Pairing antibody side chains with a charged and aromatic site on a RapZ domain

A surface that mixes acidic, basic and aromatic side chains poses a problem of balance: a binder must cover the rings while compensating the polar groups for the water they lose. The target here, a bacterial RapZ C-terminal domain-containing protein, presents such a surface to an antibody Fv. Every structure and every effect on binding described below is computed, and none is measured.

Target sequence: MKNKLTVTINSFSYKRSLPEDKSGHGGGYIFDCRAIHNPGRYQEYKSLTGKDSEVIQFLNNEPEMARFLQHVYALVSQSVKKYIERDFNHLMVSFGCTGGQHRSVYCAEQLAKKLIKDFDVRINLNHIEQEIQKKLSS

Starting design: VH: EVQLVQSGAEVKKPGSSVKVSCKASGGTSKSYVLSWVRQAPGQGLEWMGAIFNHWGKKNYAQKFQGRVTITADESTSTAYMELSSLRSEDTAVYYCARYDGDDEYEVYWGQGTLVTVSS VL: NFMLTQPHSVSESPGKTVTISCTRSSGDISKFIVQWYQQRPGSAPTTVIYEDDDRPSGVPDRFSGSIDSSSNSASLTISGLKTEDEADYYCQSYDGSTKSRIFGGGTKLTVL

Binder residues carry the prefix H: for the heavy chain or L: for the light chain, and target residues carry none. Numbering runs sequentially along each chain. Each step starts from the best design so far and is compared with it.

The first step, L:Y94→D in CDR-L3, sends computed binding sharply down. The tyrosine rests against target Q43 and E44, whereas the variant cannot be placed reliably on the target. Aspartate probably gives up that packing while bringing a negative charge near E44.

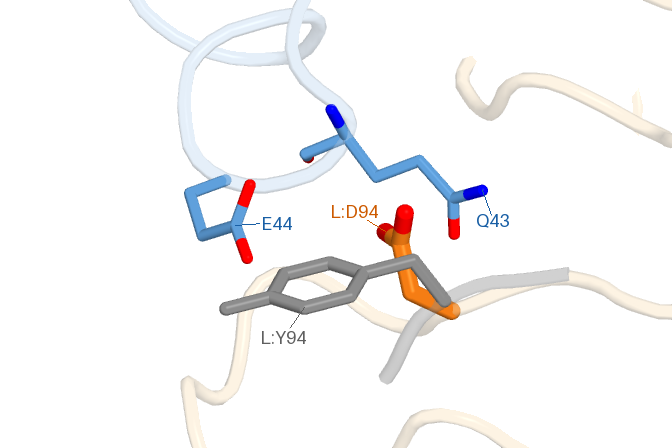
L:Y94→D is overlaid on the earlier pose near Q43 and E44, with the old side chain gray, the new one orange and target residues blue. Dashes in these pictures mark polar contacts in a single prediction; the text counts only contacts that most of the models share.

The opposite charge, L:Y94→K, is predicted to bind much more weakly. Lysine could in principle pair with E44, but no dependable pose emerges. A complementary charge seems a poor substitute for the ring.

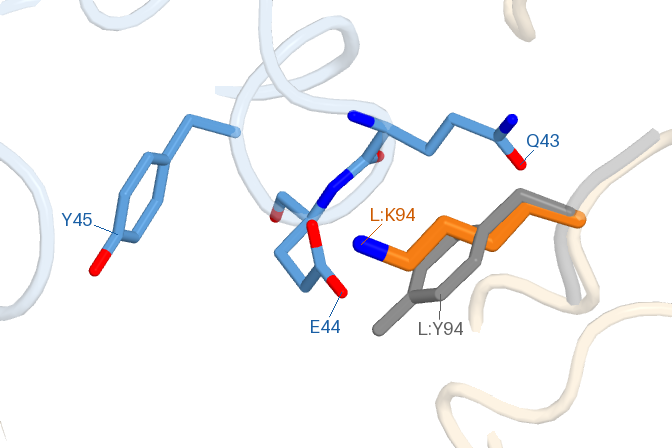
L:Y94→K is overlaid on the earlier pose beside target Q43, E44 and Y45.

The swap L:Y94→Q is expected to reduce affinity greatly. Glutamine is polar and uncharged, and its contacts remain uncertain. Since acidic, basic and neutral replacements fare alike, the likely common loss is the broad aromatic surface against Q43 and E44.

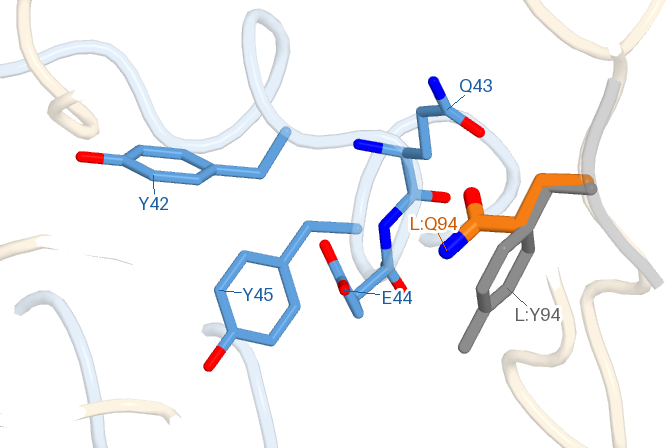
L:Y94→Q is shown on the earlier pose with target Y42 through Y45.

Combining H:G101→E in CDR-H3 with L:D52→G in CDR-L2 is predicted to be strongly deleterious. The backbone of H:G101 hydrogen-bonds to target H37, while L:D52 only grazes K46. A side chain at H:101 might crowd or reshape the loop, but the variant has no trustworthy pose, and the swaps cannot be separated.

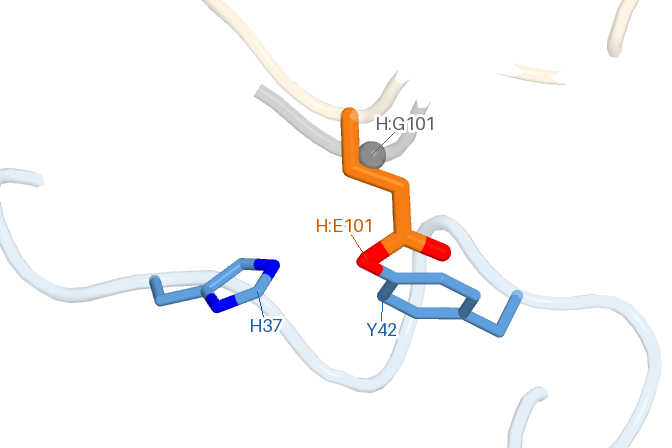
H:G101→E is overlaid on the earlier pose near target H37 and Y42.

With H:G101→L and the CDR-L1 swap L:K31→L, computed binding falls steeply. The original lysine lies at the fringe of K46 and S47, and the new contacts are unresolved. Both steps that replace H:G101 are consistent with a need for glycine's small size or flexibility, although neither isolates it.

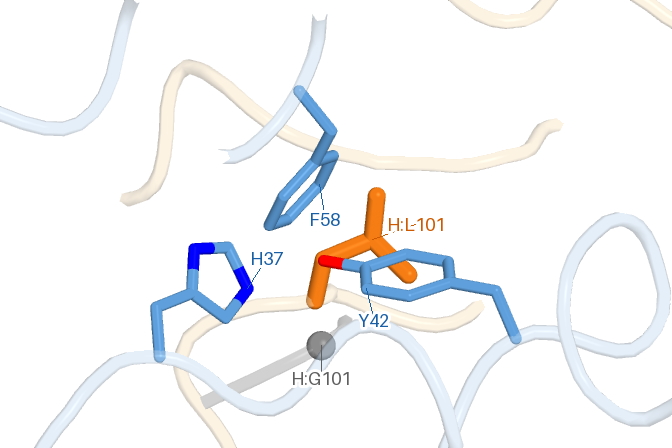
H:G101→L is shown on the earlier pose with target H37, Y42 and F58.

The CDR-L3 pair L:Q92→V and L:R101→Q is predicted to bind far more weakly. L:Q92 hydrogen-bonds to Q43, and L:R101 lies against Q43 while forming a salt bridge with E44. The variant's placement is uncertain, but a valine side chain cannot supply that hydrogen bond, nor glutamine that charge.

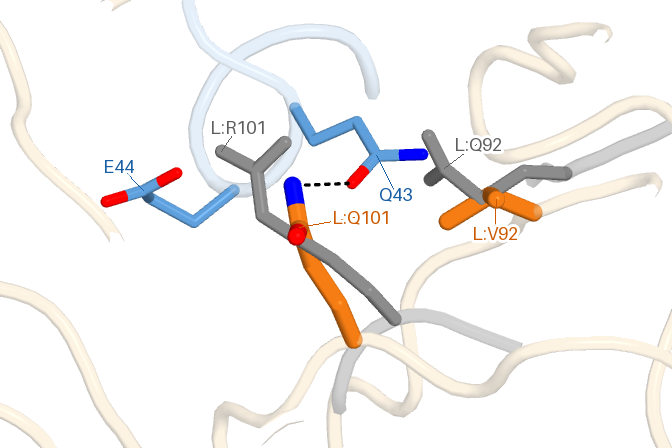
L:Q92→V and L:R101→Q appear beside target Q43 and E44.

In CDR-L1, L:F32→R with L:I33→P is expected to reduce affinity severely. The phenylalanine contacts S47, and the isoleucine sits among R41, Q43 and K46. Lost packing or a loop distorted by proline could be responsible, though no reliable model of the complex settles the matter.

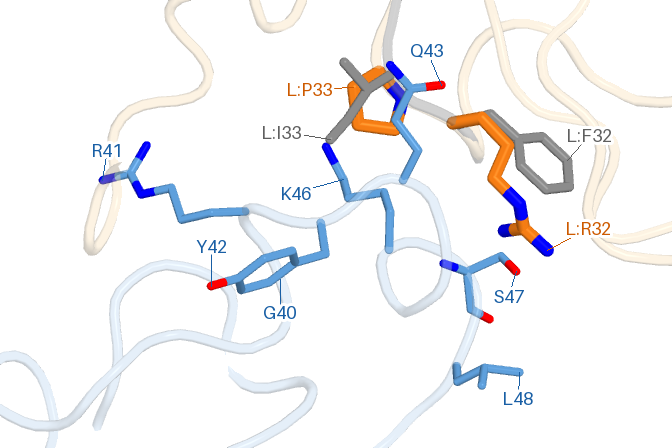
L:F32→R and L:I33→P are overlaid on the earlier pose near target R41, Q43, K46 and S47.

In the same loop, L:K31→E with L:I33→H drives computed binding far down. Glutamate might seem suited to nearby K46, yet the variant finds no well-defined pose. Histidine may replace the isoleucine's packing poorly, but either swap could carry the cost.

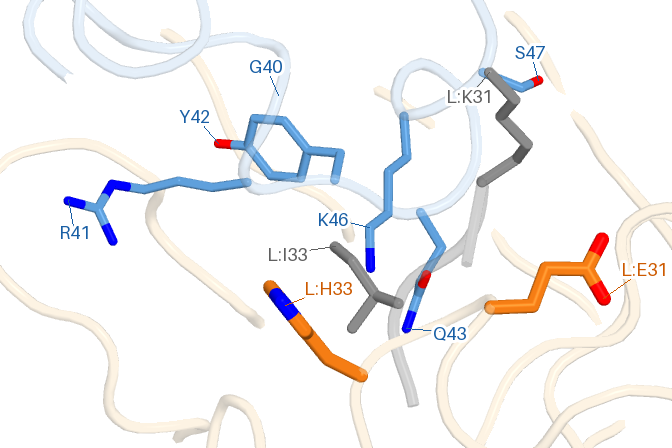
L:K31→E and L:I33→H appear with target residues including R41, Q43, K46 and S47.

Pairing L:Y94→K with L:R101→M is predicted to be highly deleterious. It removes both the ring and the arginine that meet Q43 and E44, leaving the pose in doubt. Because L:Y94→K alone is already very costly, this step says little about methionine. The starting design remains the best design so far.

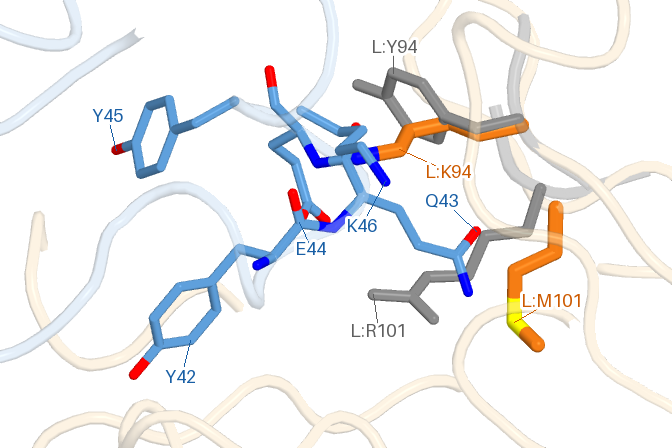
L:Y94→K and L:R101→M are shown on the earlier pose with target Y42 through K46.

The next step joins H:S31→R in CDR-H1 to L:I33→W, and the variant is predicted to bind more tightly. Where serine scarcely reaches H37 and Y42, arginine lies against H37 and forms salt bridges with E62 and E64. Tryptophan keeps the packing on Q43 and K46, hydrogen-bonds to the backbone of G40 and R41, and bonds to Q43 through its own backbone. Nearby, K46 gains a hydrogen bond with the L:S30 backbone and a salt bridge with L:D52, while H:F52 loses F58 and L:Q92 loses its bond to Q43. The longer reach of either new side chain could explain the gain, and both are carried forward.

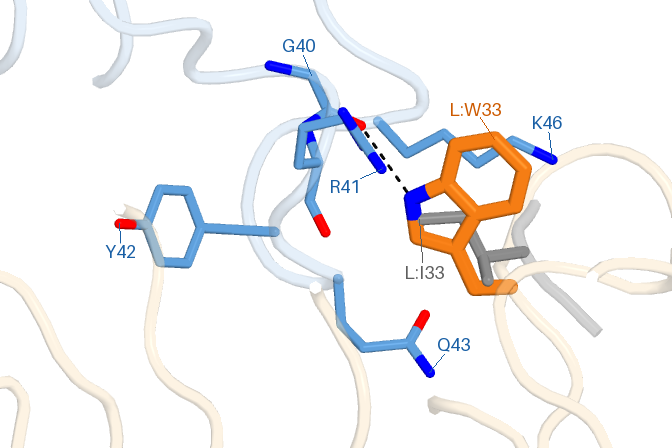
L:I33→W is shown with target G40, R41, Y42, Q43 and K46.

On making H:Y99→L in CDR-H3, computed binding goes up. Tyrosine contacts R41 and Y42 and hydrogen-bonds to the R41 backbone, whereas leucine keeps only the contact with Y42. Elsewhere, H:R31 bonds to the A35 backbone, H:F52 regains F58 and H:H54 meets H37. The links from H:R31 to E62, H:D102 to H37 and L:W33 to the R41 backbone disappear. The local contacts do not explain the gain, though a smaller side chain may let the heavy chain settle more favorably. Leucine is retained.

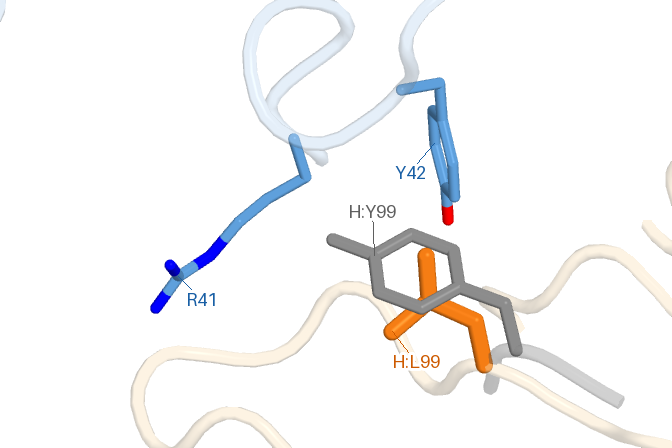
H:Y99→L appears beside target R41 and Y42.

The CDR-H2 swap H:H54→N is expected to reduce affinity. Histidine nestles against H37, F58 and E62 and hydrogen-bonds to the F58 backbone. Asparagine still touches H37 and F58 but bonds to E62 instead, and L:K99 gains a salt bridge with E54. These additions apparently fail to repay the loss of the ring and its bond to the backbone, so histidine stays.

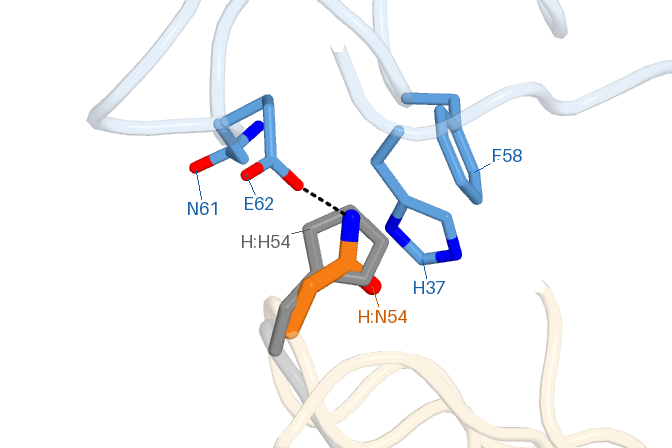
H:H54→N is shown among target H37, F58, N61 and E62.

When H:H54→N is accompanied by H:W55→H, the design is predicted to bind much more weakly. Tryptophan spans Q57, F58 and N61 on a target helix. The smaller histidine covers only F58 and, like the asparagine, hydrogen-bonds to E62. The drop is larger than with H:H54→N alone, suggesting that broad coverage of this helix is worth more than an added polar contact.

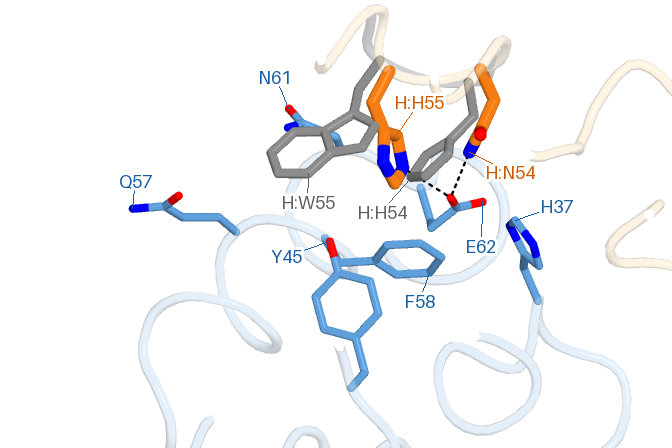
H:H54→N and H:W55→H appear with target H37, Y45, Q57, F58, N61 and E62.

Together, L:W33→Y and the CDR-L2 swap L:E51→D are predicted to be beneficial. Tyrosine stays against K46 but gives up the tryptophan's contacts with G40 and Q43. The shorter acid moves its salt bridge from R41 to K46 and also packs against that lysine. R41 now meets H:L99 and hydrogen-bonds to the backbone of H:D100 and H:E104. Meanwhile, K46 loses its links to L:S30 and L:D52, and H:R31 releases A35. The gain may come from this redistribution, with CDR-H3 holding R41 and L:D51 pairing with K46. Neither swap can be credited alone, and both are kept.

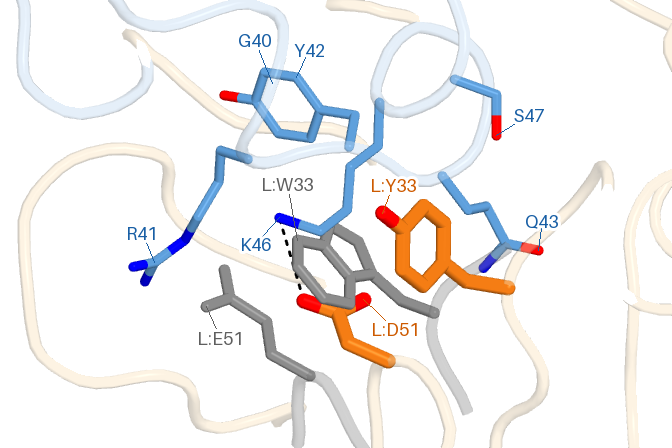
L:W33→Y and L:E51→D are shown with target residues including G40, R41, Q43 and K46.

With H:E104→S in CDR-H3 and L:Y33→F, computed binding goes down. Serine preserves the backbone hydrogen bond to R41, and phenylalanine still rests on K46. R41 gains a bond to the H:G101 backbone but loses contact with H:L99. These small shifts do not clearly explain the result, which could reflect the missing charge, the missing hydroxyl or both. Neither swap is kept.

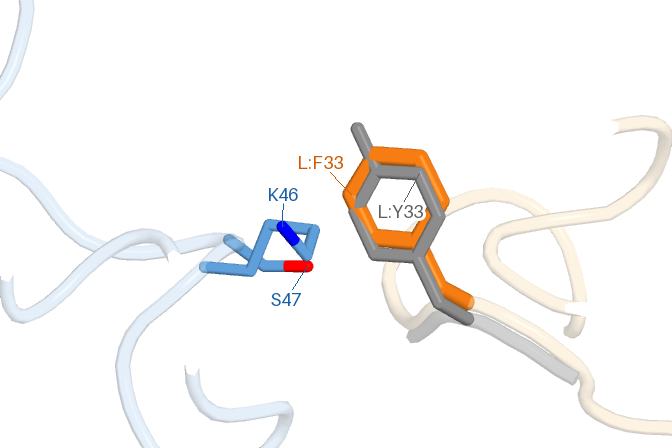
L:Y33→F appears beside target K46 and S47.

The best design overall carries H:S31→R, H:Y99→L, L:I33→Y and L:E51→D. It is predicted to bind far more tightly than the starting design, and its interface is modelled with confidence.

Final design: VH: EVQLVQSGAEVKKPGSSVKVSCKASGGTSKRYVLSWVRQAPGQGLEWMGAIFNHWGKKNYAQKFQGRVTITADESTSTAYMELSSLRSEDTAVYYCARLDGDDEYEVYWGQGTLVTVSS VL: NFMLTQPHSVSESPGKTVTISCTRSSGDISKFYVQWYQQRPGSAPTTVIYDDDDRPSGVPDRFSGSIDSSSNSASLTISGLKTEDEADYYCQSYDGSTKSRIFGGGTKLTVL

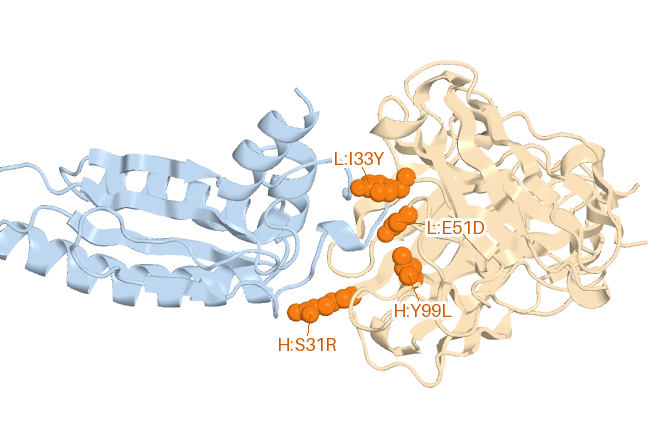
The whole final complex shows the target in pale blue and the binder in pale orange, with side chains that differ from the start as orange spheres.

On the heavy chain, the predictions favor nonpolar and aromatic cover for the target's rings: H:V33, H:F52 and H:L99 around Y42, H:H54 against H37 and F58, and H:W55 across Q57, F58 and N61. Leucine is preferred to tyrosine at H:99, so added bulk is not always useful. The favored design also gives the target's charges partners, with H:R31 for E64, L:R101 for E44, L:D51 for K46 and the CDR-H3 backbone at H:D100, H:D103 and H:E104 for R41. On the light chain, L:Y33 lies against K46, L:Y94 lies against E44, and L:Q92 hydrogen-bonds to Q43.

The predictions argue most directly against trading the rings at L:Y94, H:H54 and H:W55 for smaller or more flexible polar side chains. With less certainty, because those swaps come in pairs, they also favor keeping glycine at H:101, glutamate at H:104, the hydroxyl of L:Y33 and the polar partners of Q43 and E44.